# Reading a nanobody interface on a Saccharothrix carrier domain, swap by swap

The target is a carrier domain-containing protein from Saccharothrix, possibly just one domain of it: MSSAKAVVGSILTGEFRIRPEDMKPGATLADLNIDSLTVVELIEAVGQELGVRISEHEVTQWHTIPDLVATVEAKLAQRSAEPGR

The starting binder is this nanobody (VHH): QVQLQESGGGLVQPGGSLRLSCSASGSISRIYSMGWYRQALGKQRELVANIDDDGDAYYIDSVKGRFTISRDNAKNMVYLQMNSLKPEDTAVYFCNANVFLADDRGTASFYWGQGTQVTVSS

Predicted structure:
């Protein structure tokens, strides 16, 4: 839970160089100038850091940052629930 | 498979009011958030309002104080009460939901309605 939010925030501000003042609660990824190609790069970076796979149809440039965090948390919960791993 | 269906759009005079409704149906385990986006002719789609499953709402600055979003979790409904409408509010309004699917073992997906036209004109 908290690690998903922290990782998403760190990647946005670090690797994608989003200014913290632009990360308003209702900002969509499009508002942050993250287009559909950049969304793919974003979810690949997040997925690599957290060890989960996020498909490009699961995140769009119209997600708010809370929407993105919620999607990542769902993927992490799925990974933790896998039997025999 | 999730379907979102909007209603409540129409033609209204400046200063008037409309109430938009949206129902979500299908194989839904949980809805993390519901919201309204709008797209005016020749413009990019923009968030208008969003409400999470705890009832915390966000509005863009241009609609604060005029629009109210609310949600009925038991019925998977979201509403947008739009008061003091202005010509610049003219757009197609899209319902949106971030959904965790029933029978899917981990997909959270973003779903859209087909849109409902709101026209504010004298």
């Amino acid at each position: 839970m908290s690690s998903a939010k922290a990782v998403v925030g760190s990647i946005l501000t670090g690797e994608f160089r989003i200014r913290p003042e632009d990360m308003k609660p209702g900002a969509t990824l499009a508002d942050l100038n993250i287009d559909s190609l950049t969304v793919v790069e974003l979810i690949e970076a997040v997925g690599q850091e957290l060890g989960v796979r996020i498909s490009e149809h699961e995140v769009t440039q119209w997600h708010t940052i809370p929407d993105l965090v919620a999607t990542v948390e769902a993927k992490l919960a799925q990974r933790s629930a896998e039997p025999g791993r | 498979q999730v379907q979102l269906q909007e209603s409540g759009g129409g033609l209204v005079q400046p200063g008037g009011s409309l109430r938009l409704s949206c129902s979500a149906s299908g194989s839904i385990s949980r809805i993390y958030s519901m919201g309204w986006y709008r797209q005016a002719l020749g413009k990019q789609r923009e968030l208008v309002a969003n409400i999470d499953d705890d009832g915390d709402a966000y509005y863009i600055d241009s609609v604060k104080g005029r629009f109210t979003i609310s949600r009925d979790n038991a019925k998977n409904m979201v509403y947008l009460q739009m008061n003091s409408l202005k010509p610049e509010d003219t757009a197609v309004y899209f319902c949106n939901a971030n959904v965790f699917l029933a029978d899917d073992r981990g997909t959270a997906s973003f779903y859209w309605g087909q849109g409902t036209q709101v026209t504010v004109s004298s």

The site on the target combines helical residues (His57, Glu58, Asp67, Ala70, Thr71, Ala74, Lys75 and Gln78) with loop residues (Pro25, Gly26, Thr28, Thr60, Trp62, His63 and Thr64). Numbering runs sequentially along each chain and follows no antibody scheme. All structures and outcomes here are computed, so the binding verdicts describe predicted interface quality with no experiment behind them.

Every swap is in the nanobody. Each mutant is built on, and compared with, the best design so far, which I call the parent sequence.

## CDR3 along the target's Asp67 helix

The first mutant is N98Q. In CDR3, Asn98 hydrogen-bonds to the backbone of target Asp67. Computed binding goes down sharply, and the model cannot place the mutant with confidence. Glutamine keeps the amide but adds a methylene, so the likely trouble is a polar group pushed beyond the spot where it fits.

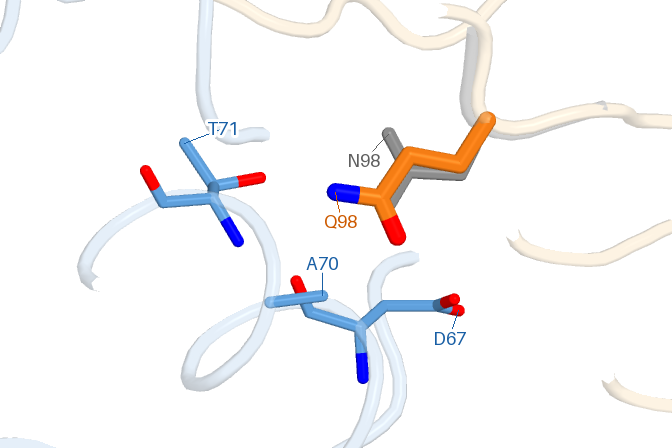
N98Q overlaid on the earlier pose near target Asp67, Ala70 and Thr71, with the old side chain in gray, the new one in orange and target residues in blue. Here and below, any dashes link polar atoms that lie close in one sampled model; the text goes by what most predictions agree on, which may be fewer bonds.

N98L+T107S replaces the same asparagine along with Thr107, which only grazes target Glu58. This mutant is superior by the score and becomes the parent sequence. Leu98 rests against target Asp67, while Ser107 brushes Glu58 much as threonine did. Leucine has roughly asparagine's shape and may fill the space without needing a hydrogen-bond partner, although the two swaps cannot be credited separately.

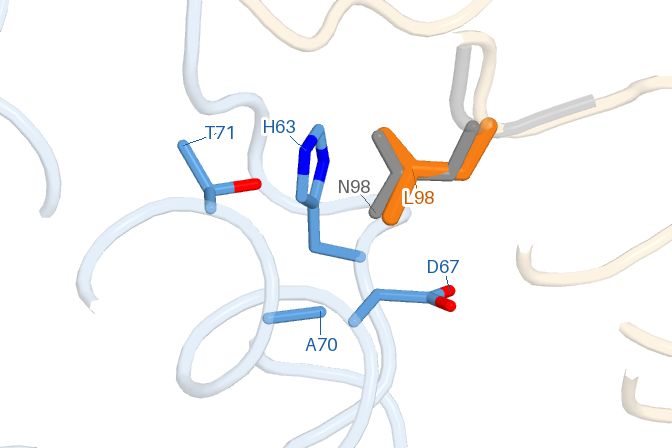
N98L beside target His63, Asp67, Ala70 and Thr71.

R105P comes next. The backbone of Arg105 bonded to target Gln78 in the starting design, but in the current parent the residue has no stable contact. The predicted effect is positive, and the swap is carried forward. Pro105 makes only glancing contact with target Ala74, which hardly explains the gain. Proline restricts backbone rotation, so it may help hold CDR3 in a suitable shape.

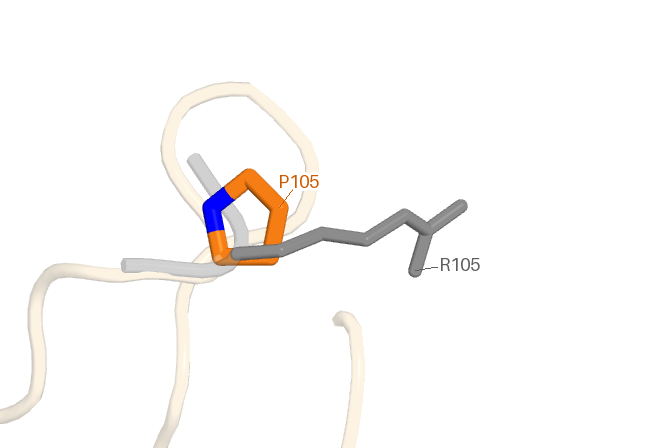
R105P, with no target residue near enough to be drawn.

S33N+F110Q changes CDR1 and CDR3 together. Ser33 hydrogen-bonds to target Asp67, and Phe110 lies against target Trp62, His63 and Asp67. The mutant is far inferior by the score, with no reliable docked structure. Glutamine is probably a poor substitute for a flat ring in that aromatic patch, but the larger Asn33 could also disturb the bond to Asp67.

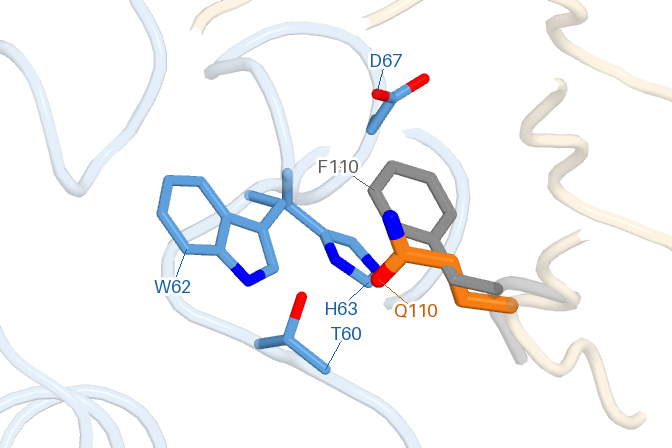
F110Q overlaid on the earlier pose, with target Thr60, Trp62, His63 and Asp67.

In F100L+S109I, the outgoing Phe100 sits on target Ala70 and Ala74, and Ser109 lightly touches target His57 and Glu58. Computed binding goes up, making this the new parent sequence. Leu100 only skims Ala74, whereas Ile109 settles against Glu58. Even a glutamate has methylenes for a hydrophobic side chain to lean on, so the new packing may be what helps, though neither swap is tested alone.

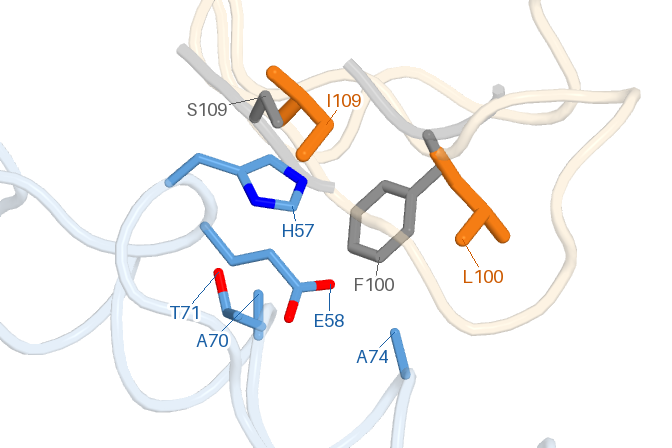
F100L+S109I among target His57, Glu58, Ala70, Thr71 and Ala74.

Y32F+L98F puts phenylalanine in place of Tyr32, which contacts target Ala70 from CDR1, and Leu98, which contacts target Asp67. The predicted effect is strongly negative, and no dependable pose emerges. A rigid ring may be too bulky at position 98, and the loss of the Tyr32 hydroxyl could contribute too.

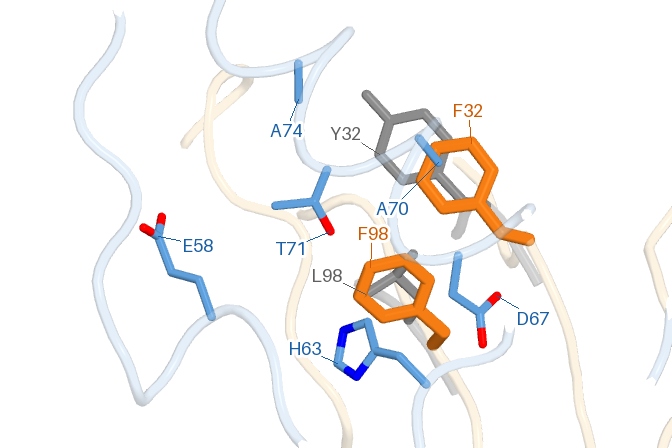
Y32F+L98F with target Glu58, His63, Asp67, Ala70, Thr71 and Ala74.

L98V+S107L shortens the leucine on target Asp67 and enlarges Ser107, which sits at the fringe of target Glu58 and Lys75. Computed binding falls steeply, again without a trustworthy pose. Valine branches close to the backbone and may not reach where leucine does. Alternatively, Leu107 may be unwelcome between two charged side chains.

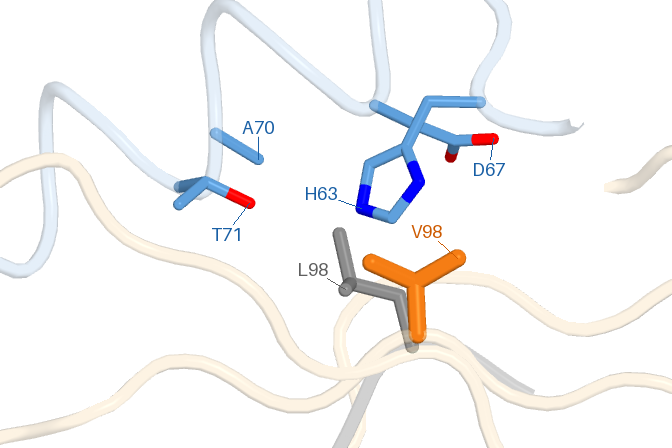
L98V overlaid on the earlier pose, near target His63, Asp67, Ala70 and Thr71.

## The CDR3 loop near target Lys75 and the Trp62 patch

G106A+F110L alters Gly106, whose backbone hydrogen-bonds to target Lys75, and Phe110, the ring on target Trp62, His63 and Asp67. The mutant is inferior by the score. Ala106 touches target Gln78 in place of the Lys75 bond, and Leu110 keeps Trp62 and His63 but loses Asp67.

Elsewhere, the nanobody's Tyr37 gains packing on Trp62, and its Ala108 both packs on target Thr71 and bonds to it through the backbone. These additions apparently do not make up for what is lost.

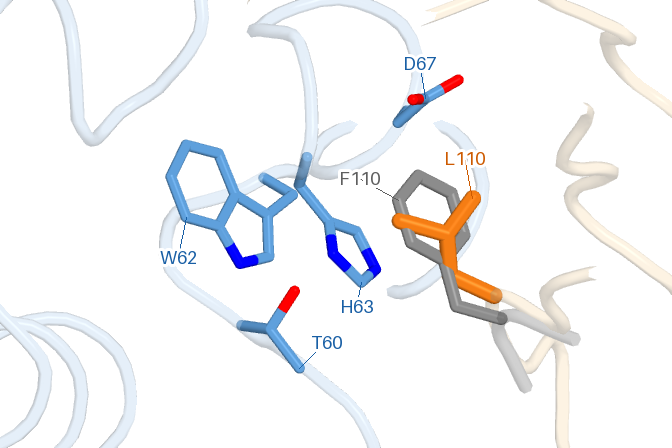
F110L beside target Thr60, Trp62, His63 and Asp67.

G106V changes that glycine alone, with its backbone bond to target Lys75. The predicted effect is negative. Val106 shifts its contact to target Gln78, and the nanobody's Ser107 picks up a hydrogen bond to target Glu58. Glycine can adopt backbone angles that are costly for other residues, so a side chain here probably reshapes the loop.

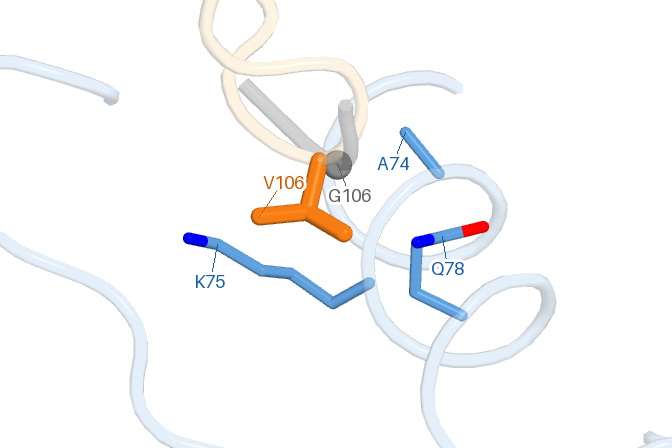
G106V near target Ala74, Lys75 and Gln78.

S107R+F110Y replaces the serine bordering target Glu58 and Lys75 and adds a hydroxyl to the ring on target Trp62, His63 and Asp67. Computed binding is essentially unchanged, so the parent sequence stays. Arg107 forms a salt bridge with Glu58. Tyr110 preserves the ring's packing and adds hydrogen bonds to Asp67 and to the backbone of target Thr64.

Within the same loop, Pro105 now leans on target Gln78 and the Ala108 backbone bonds to target Thr71, but Gly106 loses its bond to Lys75. That loss, plus the cost of stripping water from polar groups, may cancel the gains.

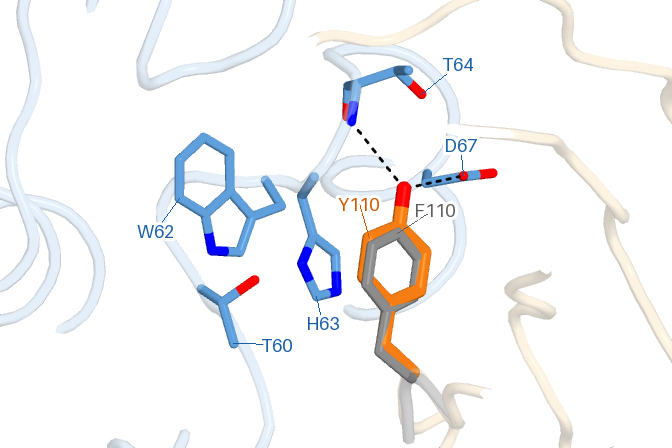
F110Y with target Thr60, Trp62, His63, Thr64 and Asp67.

## The target's Glu58 edge and Ala70

Y32E+I109E puts acids in place of Tyr32, on target Ala70, and Ile109, on target Glu58. By the score, it is inferior by a wide margin. Glu32 still touches Ala70, Glu109 hydrogen-bonds to target His57, and the nanobody's Ser107 bonds to Glu58. A plausible cause is charge repulsion, since the site already carries Glu58 and Asp67, and hydrophobic surface is given up as well.

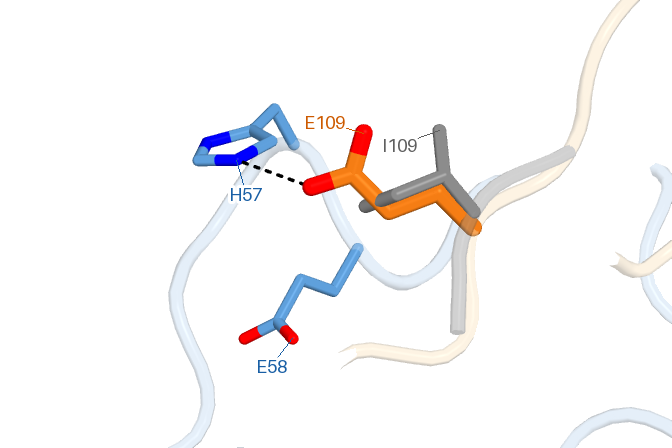
I109E next to target His57 and Glu58.

L98M+I109Y exchanges the aliphatic side chains that rest on target Asp67 and Glu58, respectively. Computed binding goes down a long way. Met98 nevertheless reaches target Asp67, Ala70 and Thr71, Tyr109 covers target His57 and Glu58, and the nanobody's Ser107 bonds to target Glu58 and Lys75. The contacts do not account for the drop, though the longer side chains may gain them at the cost of a strained fit.

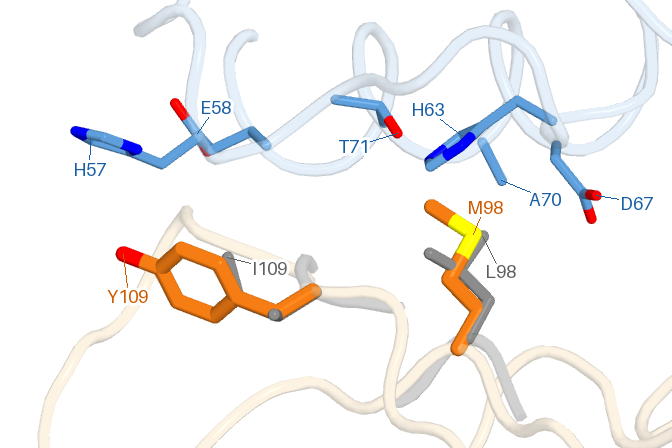
L98M+I109Y among target His57, Glu58, His63, Asp67, Ala70 and Thr71.

## CDR2 and the wider footprint

N50T changes a CDR2 asparagine that just brushes target Thr64. The predicted effect is neutral, and the parent sequence is retained. Thr50 has no persistent contact with the target, suggesting that the light touch on Thr64 contributes little.

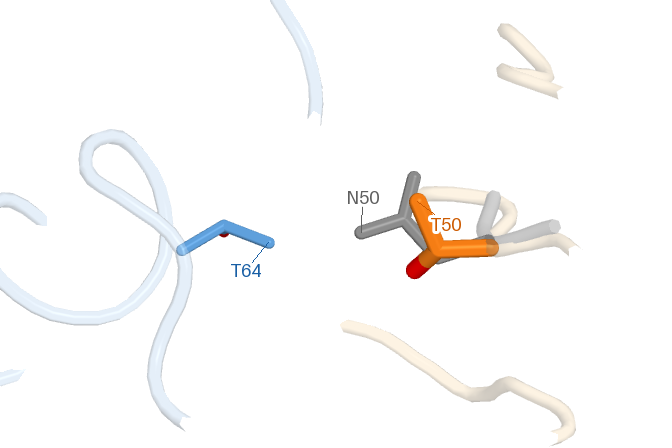
N50T near target Thr64.

Y32N+F110S puts small polar residues where Tyr32 meets target Ala70 and where Phe110 meets target Trp62, His63 and Asp67. The mutant is much inferior by the score, and its placement is uncertain. Removing both rings probably leaves gaps in the interface, though their shares of the loss cannot be separated.

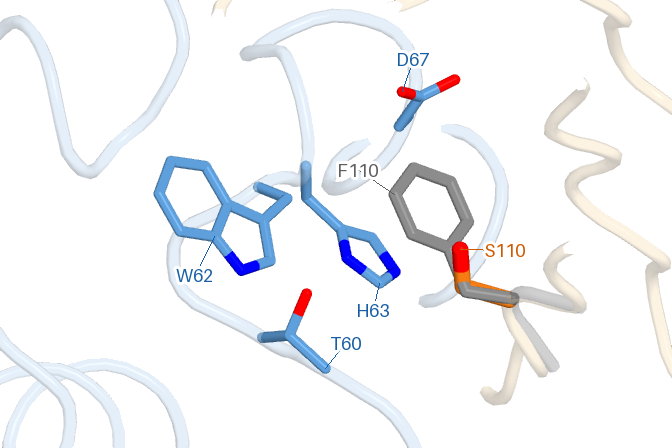
F110S overlaid on the earlier pose, with target Thr60, Trp62, His63 and Asp67.

G106S+S107H changes two neighbors: the glycine bonded to target Lys75, and the serine in light contact with target Glu58 and Lys75. Computed binding goes down. His107 packs against Glu58 and makes its own hydrogen bond to Lys75, while Ser106 moves to target Gln78. Alanine and valine made the same shift, which supports the idea that this loop works best with no side chain at 106.

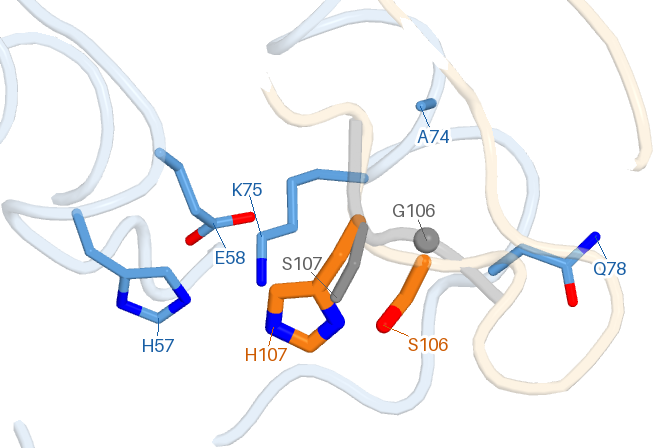
G106S+S107H with target His57, Glu58, Ala74, Lys75 and Gln78.

A57T+A108G involves two of the nanobody's alanines. Ala57 in CDR2 has no regular target contact, and Ala108 in CDR3 grazes target Glu58, Thr71 and Ala74. The predicted effect is heavily negative, leaving no credible pose. Such faint contacts explain little. Glycine may loosen CDR3, or threonine may disturb CDR2 beside the nanobody's Tyr58.

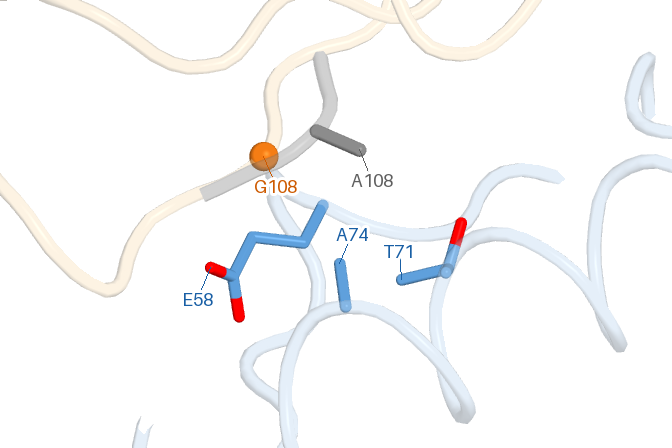
A108G near target Glu58, Thr71 and Ala74.

L100W+S107P replaces Leu100, which skims target Ala74, and Ser107, at the margin of target Glu58 and Lys75. This mutant proves greatly inferior by the score. Trp100 still only skims Ala74 despite its size. Pro107 packs on Glu58, and the neighboring Gly106 loses its bond to Lys75. Proline at this point may force an unsuitable bend, although the tryptophan could share the blame.

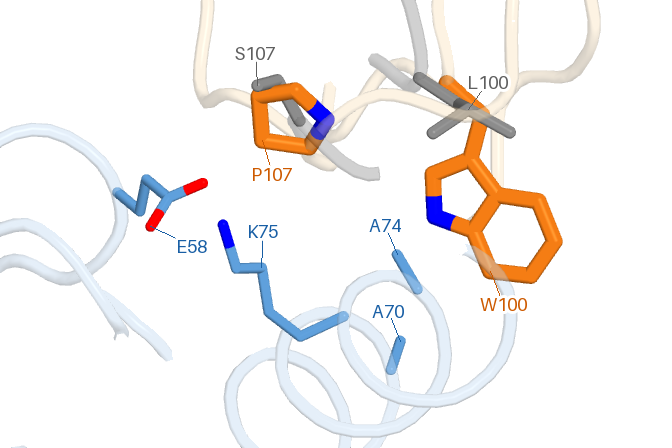
L100W+S107P with target Glu58, Ala70, Ala74 and Lys75.

Y32D+Y58I removes the tyrosine on target Ala70 and the CDR2 tyrosine that lies across target Pro25 and Gly26. Computed binding drops sharply, and the model finds no convincing arrangement. Asp32 brings negative charge toward an acidic site, while isoleucine lacks the flat face that suits a proline and glycine surface. Either could be responsible.

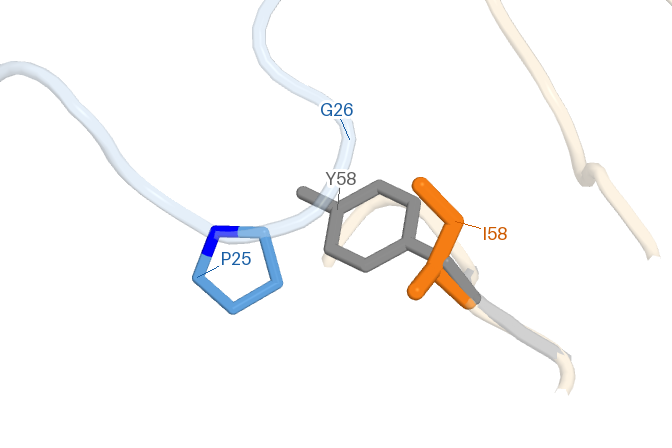
Y58I overlaid on the earlier pose, beside target Pro25 and Gly26.

## The interface as a whole

The best design overall is the parent sequence established by F100L+S109I. It carries N98L+F100L+R105P+T107S+S109I, all in CDR3, and is far superior to the start by the score, with a confidently predicted interface.

Its sequence is: QVQLQESGGGLVQPGGSLRLSCSASGSISRIYSMGWYRQALGKQRELVANIDDDGDAYYIDSVKGRFTISRDNAKNMVYLQMNSLKPEDTAVYFCNALVLLADDPGSAIFYWGQGTQVTVSS

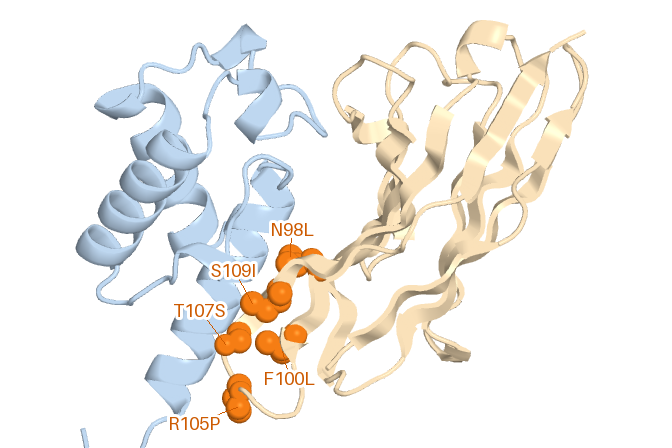
The whole final complex, with the target in pale blue, the nanobody in pale orange and side chains that differ from the start as orange spheres.

The predictions favor a binder that covers the target's Trp62, His63 and Asp67 with an aromatic ring at position 110. Phenylalanine serves, and tyrosine appears tolerated alongside Arg107. Target Asp67 also takes packing from Leu98 and a hydrogen bond from Ser33. Position 98 seems particular about shape: leucine is in the best design, glutamine alone is strongly unfavorable, and phenylalanine, valine and methionine each appear in much poorer double mutants.

Around that center, the models favor a compact hydrophobic side chain such as Ile109 on target Glu58, proline at 105, and glycine at 106 with its backbone bonded to target Lys75. Tyr32 on target Ala70, Tyr58 on target Pro25 and Gly26, and Ala108 look worth keeping, though they are only ever changed in pairs of swaps. The framework contacts go untested but persist, with Tyr37, Arg45 and Trp112 meeting target Trp62, and Leu47 meeting target Gly26.

The predictions argue against new acids at 32 and 109, polar non-aromatic residues at 110, and side chains at 106. They also give no reason to chase extra contacts for their own sake, since several mutants add hydrogen bonds, and one a salt bridge, without any gain in computed binding.